# Mutating a nanobody against the Ypjf toxin

The target is the Ypjf toxin protein from Enterobacterales.

Target sequence: MDTTAIREYQKIAAFLLEKHFGLTLNDTNLHDDAVVQALVELNVPVFEAINQLVEKYHLDRIDQNAWSPRSPLLTASHFMVAVLETVPENVQLVRSDETGDRPNQH

Starting nanobody, numbered sequentially rather than by an antibody scheme: QLQLVESGGGLVQAGGSLRLSCTASGSTYISGWFRQGPGKEREFVAYIYSNSPKGYYADSVKGRFTISRDNAKNTLYLQMNSLKSEDTAVYYCAAVYRLDGELWSVWGKGTRVTVSS

Computed backbone of the complex, before any changes:
Amino acid sequence: MDTTAIREYQKIAAFLLEKHFGLTLNDTNLHDDAVVQALVELNVPVFEAINQLVEKYHLDRIDQNAWSPRSPLLTASHFMVAVLETVPENVQLVRSDETGDRPNQH
Amino acid sequence: QLQLVESGGGLVQAGGSLRLSCTASGSTYISGWFRQGPGKEREFVAYIYSNSPKGYYADSVKGRFTISRDNAKNTLYLQMNSLKSEDTAVYYCAAVYRLDGELWSVWGKGTRVTVSS
């Protein structure tokens, strides 16, 4: 069992579930390490795993305009945005041209 | 810090093809391409896992672009076919990698693609 891969998968899943469906990881079977391990071993992308839940339980998006209903399913774009928003960027200290203070980024 | 260097950008006629490369200074876990057109926000293009040949694409490029990688060379590729003027953008390589059990992300500086109509 690769606990690191499971936690990484769950971190991204939790972000997507909260942002798009208002659910926590614990509201779904994705909280279960054995379930996630199987998904990781089969190379199932997080957004596809969530889409299986969306279809099975008829989940509604919380971030869509009711006037222009769209598919409730997540896409590869939602996944990559989630990855880049949840994984810290490796930051180099750089001198600003305009100040003597170094920016501090995380 | 893992570094990413893009290459292969340039001027190309509509309907033409171009291949972008992104060479990493080390192994990556997930890597992909984003682009930013004039006056637009940066948008996702494609991504791929290092352990799978399957690429994932934005709808606007599906069927025209192919992402691939060569893990021995730490190089990510984007084959762009049937180019359109709306594909004009700065293309950025992005990757996620592991360092001491932690995940980190990194961006390249970008390579410019201009598609003439």

Every structure and binding effect described here is computed, not measured.

## 1. Y56D and R98L

Binder Y56 rests on target P45 and F47, and binder R98 forms a salt bridge with target E8. How do Y56D and R98L compare with the template, meaning the best design so far?

Prediction: The pair underperforms in silico, so the starting design remains the template. D56 touches target A76 instead, and L98 finds no steady partner. Losing both ring packing and a charge pair probably explains the drop.

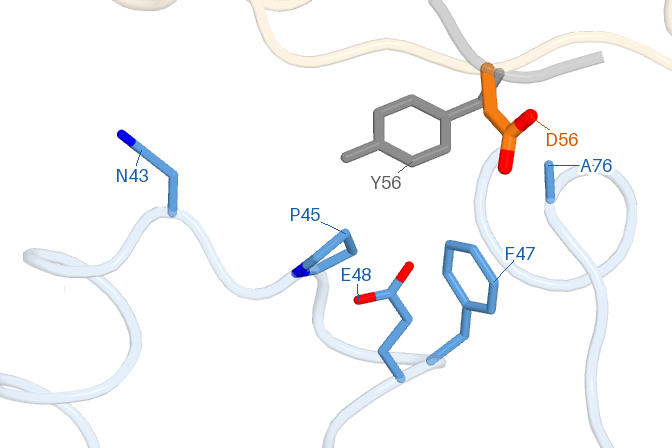
Y56D near target P45, F47 and A76, with the old side chain gray, the new one orange and target residues blue. Dashes in these pictures mark polar contacts in a single prediction; the text counts only contacts that most of the models share.

## 2. Y29A and S105A

Binder Y29 grazes target E8, while binder S105 hydrogen-bonds to the target backbone at P88 and N90. What do Y29A and S105A do?

Prediction: They are predicted to diminish binding sharply and are dropped. No reliable bound structure emerges. Removing the serine hydroxyl may cost a hydrogen bond, but either mutation could be responsible.

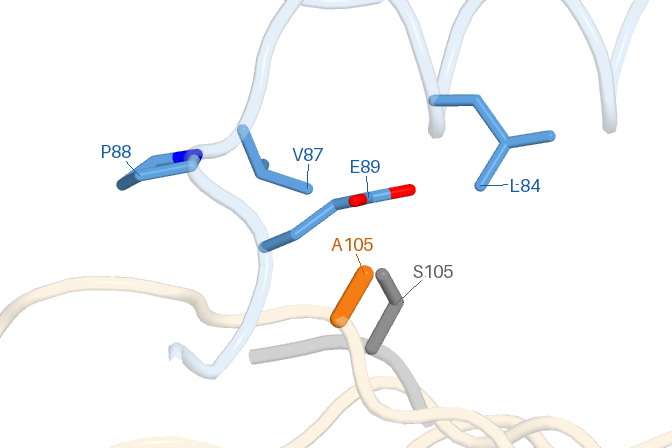
S105A beside target L84, V87, P88 and E89.

## 3. I30L and P53N

Binder I30 lies against target F79 and M80, and binder P53 has no lasting target contact. How do I30L and P53N fare?

Prediction: This design outperforms the template in silico, and both mutations are carried forward. L30 touches target M80 and V83, while N53 remains unengaged. Leucine branches farther from the backbone and may fit this hydrophobic helix face better, though P53N could contribute indirectly.

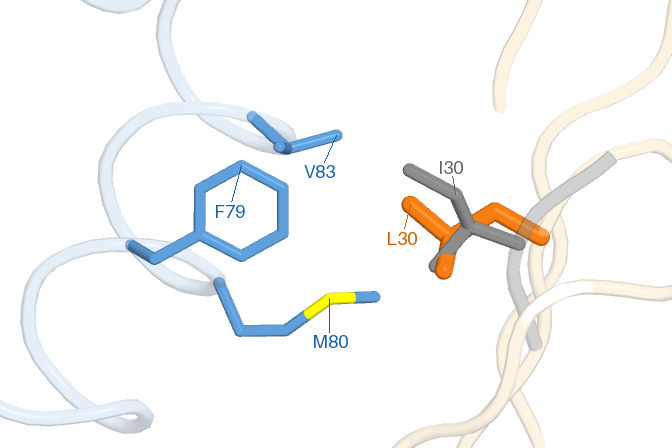
I30L with target F79, M80 and V83.

## 4. R98Y and S105K

Binder R98 pairs with target E8, and binder S105 now bonds to the target backbone at V87, P88 and N90. What follows from R98Y and S105K?

Prediction: Together they are predicted to diminish binding, and the template stands. Y98 touches target T4. K105 lies along target L84, V87, P88 and E89 and adds a hydrogen bond to the L84 backbone. The lost salt bridge plausibly outweighs those gains.

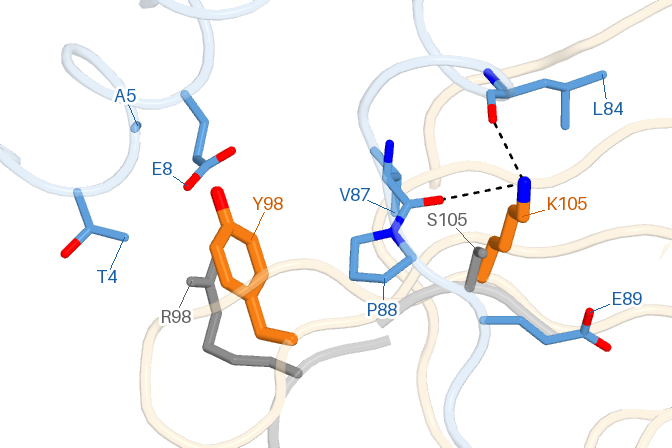
S105K and R98Y with target T4, E8, L84 and P88.

## 5. L30I and S105R

Binder L30 contacts target M80 and V83, and binder S105 holds the backbone of the target's V87–N90 loop. What is the effect of L30I with S105R?

Prediction: The variant underperforms in silico and is set aside. R105 spreads over target L84 and the loop but lacks the backbone bond to N90. I30 touches only target F79, so undoing the leucine's fit may be part of the cost.

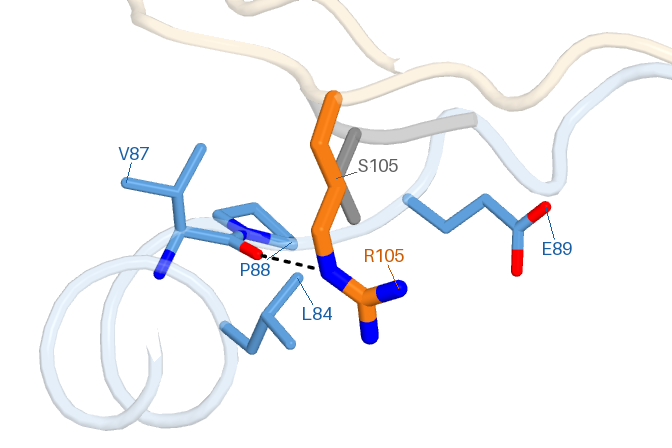
S105R alongside target L84, V87, P88 and E89.

## 6. L103R and W104I

Binder L103 leans on target E8, and binder W104 covers target P88 and N90. What happens with L103R and W104I?

Prediction: They underperform by a wide margin in silico, and neither is kept. The modelled complex is too uncertain to assign contacts. Aromatic rings stack well on proline, so isoleucine may be a poor substitute over target P88.

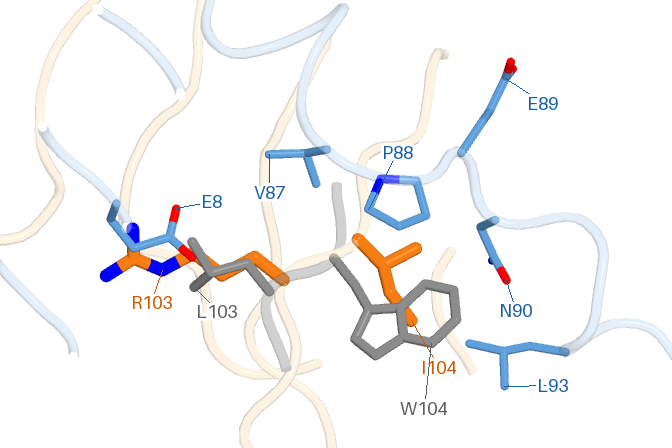
L103R and W104I near target E8, P88 and N90.

## 7. Y56V and Y97T

Binder Y56 sits on target P45 and F47, and binder Y97 hydrogen-bonds to target N90. How does the design respond to Y56V and Y97T?

Prediction: This step is predicted to diminish binding greatly, leaving the template unchanged. The nanobody cannot be placed with confidence. Both replacements may be too short to reach the tyrosines' partners.

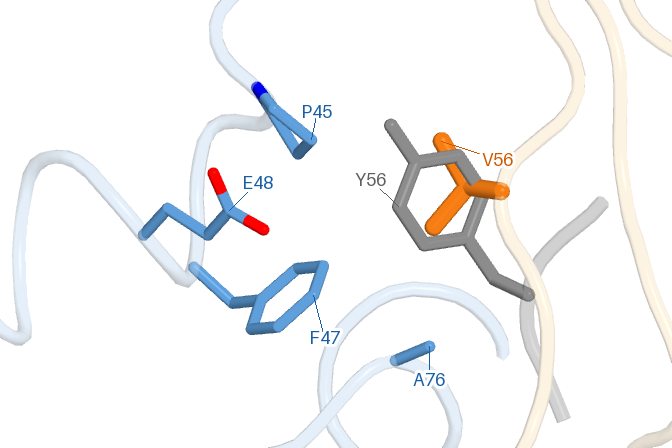
Y56V with target P45, F47, E48 and A76.

## 8. R98L and W104Y

Binder R98 bridges to target E8, and binder W104 lies over target P88 and N90. Where do R98L and W104Y leave the design?

Prediction: It underperforms heavily in silico and is discarded. Y104 keeps the tryptophan's partners, but L98 touches target T4 in place of E8, and binder S105 loses hydrogen bonds to the target loop. The missing polar interactions are the likelier cause.

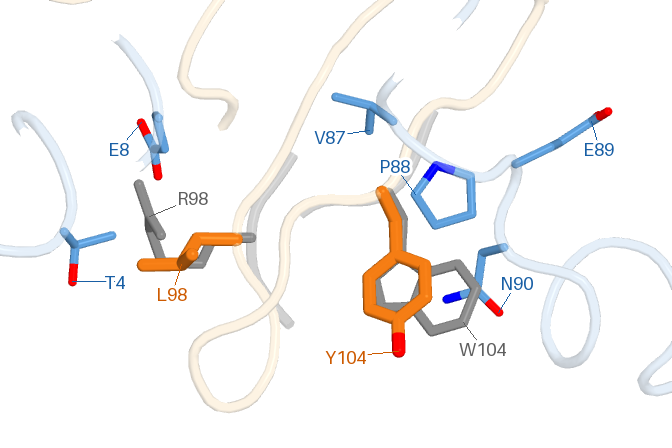
W104Y and R98L with target T4, E8, P88 and N90.

## 9. L30H and Y97L

Binder L30 meets target M80 and V83, while binder Y97 bonds to target N90. What comes of L30H and Y97L?

Prediction: The mutations are predicted to diminish binding and are not adopted. H30 touches target F79 and V83 and hydrogen-bonds to E8, which loses its salt bridge to binder R98. L97 makes no stable contact. Histidine may be displacing a more valuable partner of E8.

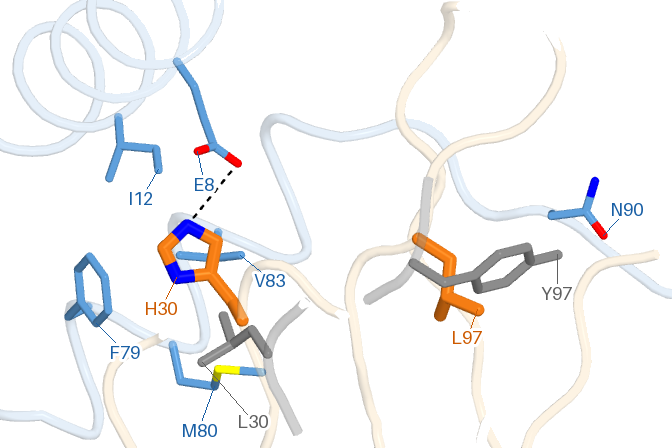
L30H and Y97L among target E8, F79, V83 and N90.

## 10. L30W and Y47F

Binder L30 touches target M80 and V83, and binder Y47 nestles against target A76, F79 and M80. How do L30W and Y47F compare?

Prediction: They underperform in silico, so the template holds. W30 reaches target I12, F79 and V83. Binder F47 keeps the tyrosine's partners and adds the target's own F47, while binder K54 pairs with target E48. Although binder S105 loses a bond to target V87, the contacts do not readily explain the result.

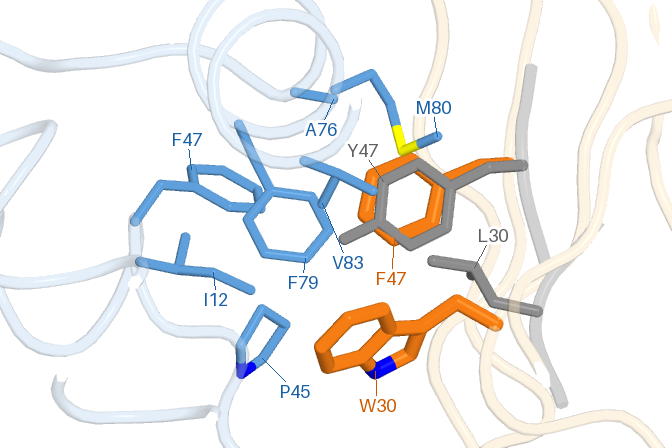
Y47F and L30W with target I12, F47, F79 and M80.

## 11. Y47H and Y97R

Binder Y47 contacts target A76, F79 and M80, and binder Y97 bonds to target N90. What do Y47H and Y97R bring?

Prediction: They are predicted to diminish binding severely and are left behind. With no trustworthy bound arrangement, the cause is uncertain. A smaller, more polar histidine may suit this hydrophobic patch poorly.

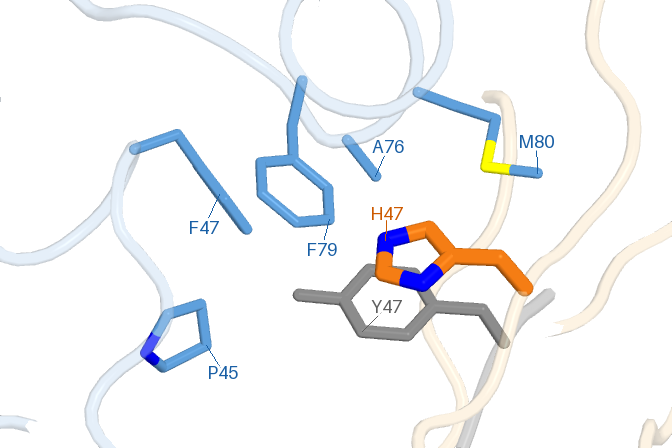
Y47H beside target A76, F79 and M80.

## 12. Y29K and S105K

Binder Y29 only brushes target E8, and binder S105 bonds to the target backbone at V87, P88 and N90. What results from Y29K and S105K?

Prediction: The lysines are predicted to boost binding, and both enter the template. K29 forms a salt bridge with target E8. K105 stretches along target L84, V87, P88 and E89, bonding to the backbone at L84 and P88. Step 4 also carried S105K, so the difference may be that E8 gains a positive partner here and lost one there.

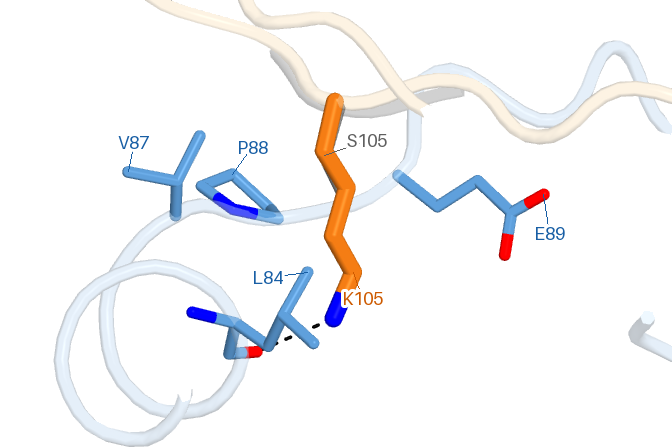
S105K next to target L84, V87, P88 and E89.

## 13. Y49M and W104Y

Binder Y49 skims target F79, and binder W104 now rests on target P88, E89 and N90. How do Y49M and W104Y perform?

Prediction: The design outperforms the template in silico and replaces it. M49 has no steady contact, Y104 covers target P88 and N90, and binder Y97 loses its hydrogen bond to N90. These contacts do not explain the gain. Tyrosine does appear acceptable at 104, which points to R98L as the main liability in step 8.

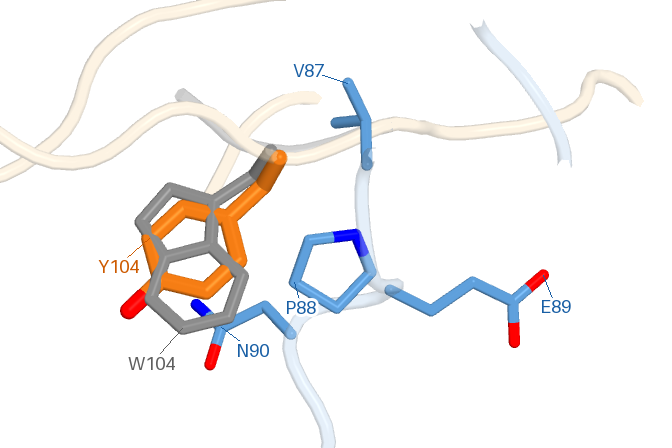
W104Y with target V87, P88, E89 and N90.

## 14. Y56M and Y97L

Binder Y56 lies on target P45 and F47, while binder Y97 now scarcely reaches target N90. What is the outcome of Y56M and Y97L?

Prediction: The pair underperforms badly in silico and is dropped. M56 retains only target F47, and L97 has no consistent partner. A flexible chain may not replace the ring against target P45, and Y97 could also help shape its own binder loop.

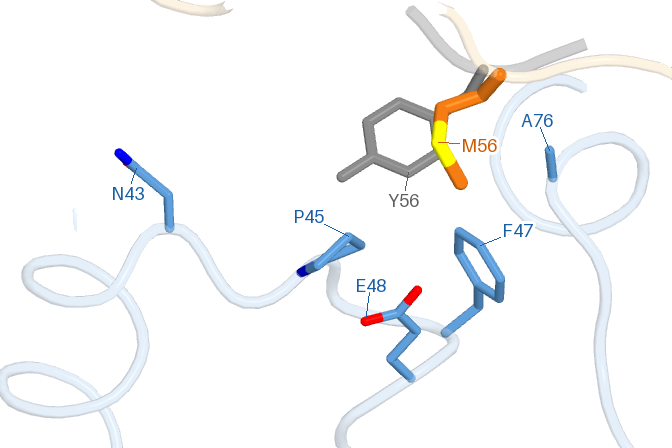
Y56M near target P45 and F47.

## 15. Y56W and L103V

Binder Y56 contacts target P45 and F47, and binder L103 presses against target E8. What changes with Y56W and L103V?

Prediction: This combination is predicted to diminish binding, and the template is retained. W56 keeps the tyrosine's partners and adds target E48, but V103 only grazes target E8, V87 and P88. Looser packing by the shorter valine may outweigh anything the larger ring offers.

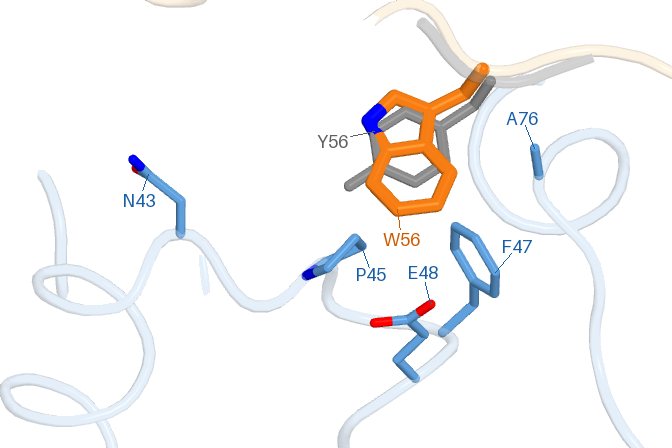
Y56W with target P45, F47 and E48.

## 16. Y47I and Y104Q

Binder Y47 sits against target A76, F79 and M80, and binder Y104 against target P88 and N90. How do Y47I and Y104Q fare?

Prediction: In silico they underperform by far, and neither is carried forward. I47 loses target A76, Q104 loses target P88, and binder K29 parts from target E8. New contacts from binder M49 and K54 apparently cannot make up for the lost rings and salt bridge.

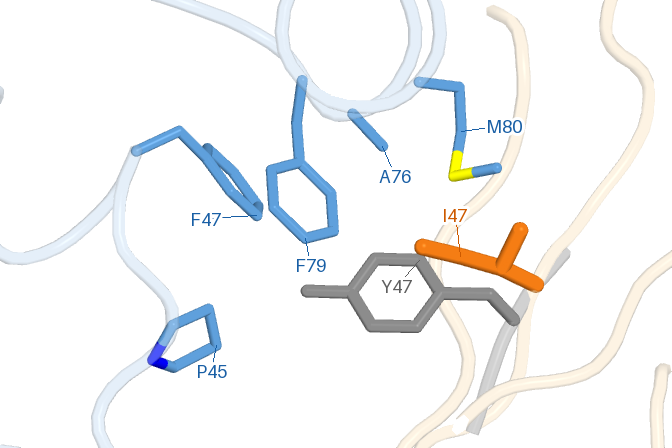
Y47I near target A76, F79 and M80.

## 17. K29F and N51R

Binder K29 forms a salt bridge with target E8, and binder N51 lightly touches target N43. What do K29F and N51R do?

Prediction: They are predicted to diminish binding steeply, so the template stays. F29 merely brushes target E8, and R51 skims target V40 and N43. Giving up a charge pair for glancing contacts is the likely reason.

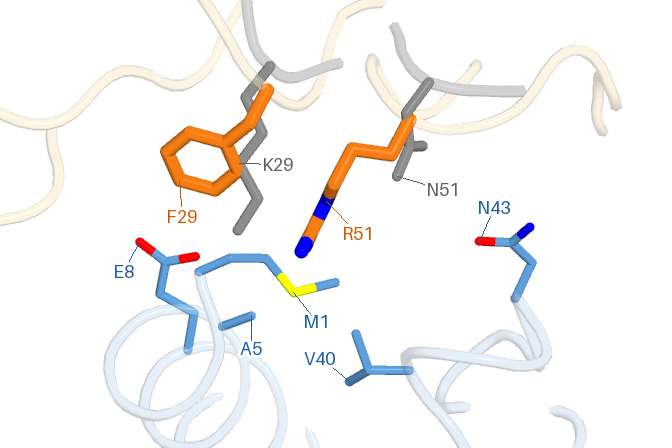
N51R and K29F with target E8, V40 and N43.

## What this target wants from a binder

The best design comes from step 13. It carries Y29K, I30L, Y49M, P53N, W104Y and S105K, far outperforms the start in silico, and has a confidently predicted interface.

Final sequence: QLQLVESGGGLVQAGGSLRLSCTASGSTKLSGWFRQGPGKEREFVAYIMSNSNKGYYADSVKGRFTISRDNAKNTLYLQMNSLKSEDTAVYYCAAVYRLDGELYKVWGKGTRVTVSS

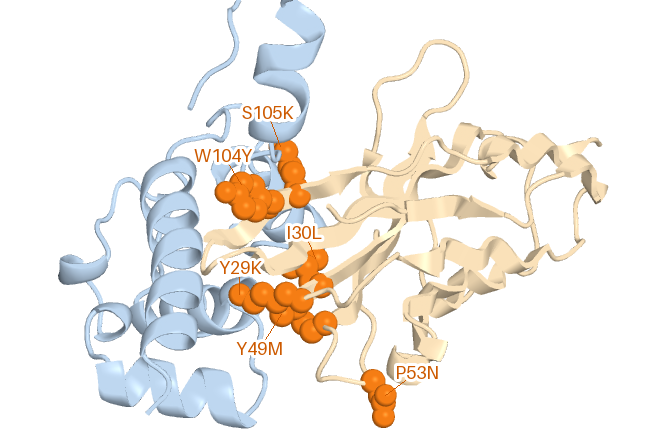
The whole final complex, with the target pale blue, the binder pale orange and side chains that differ from the start as orange spheres.

Because mutations come in pairs, preferences at single positions are inferences. The predictions favor positive charges at binder 29 and 98, both facing target E8, with leucine at 103 packed alongside.

On the target helix spanning A76 to L84, they favor leucine at binder 30 and tyrosine at 47. Binder F34, F44 and W107 complete this hydrophobic contact but are untested. On the target loops, they favor rings against prolines: binder Y56 on target P45, and tyrosine or tryptophan at binder 104 on target P88. Lysine at binder 105 supplies packing and backbone hydrogen bonds, and every design that replaces binder Y97 underperforms in silico.

The predictions argue against removing the charged partners of target E8 and against putting non-aromatic side chains at binder 47, 56 or 104. They also give no reason to favor bulk for its own sake, since the designs with tryptophan at 30 or 56 gain contacts yet still underperform in silico.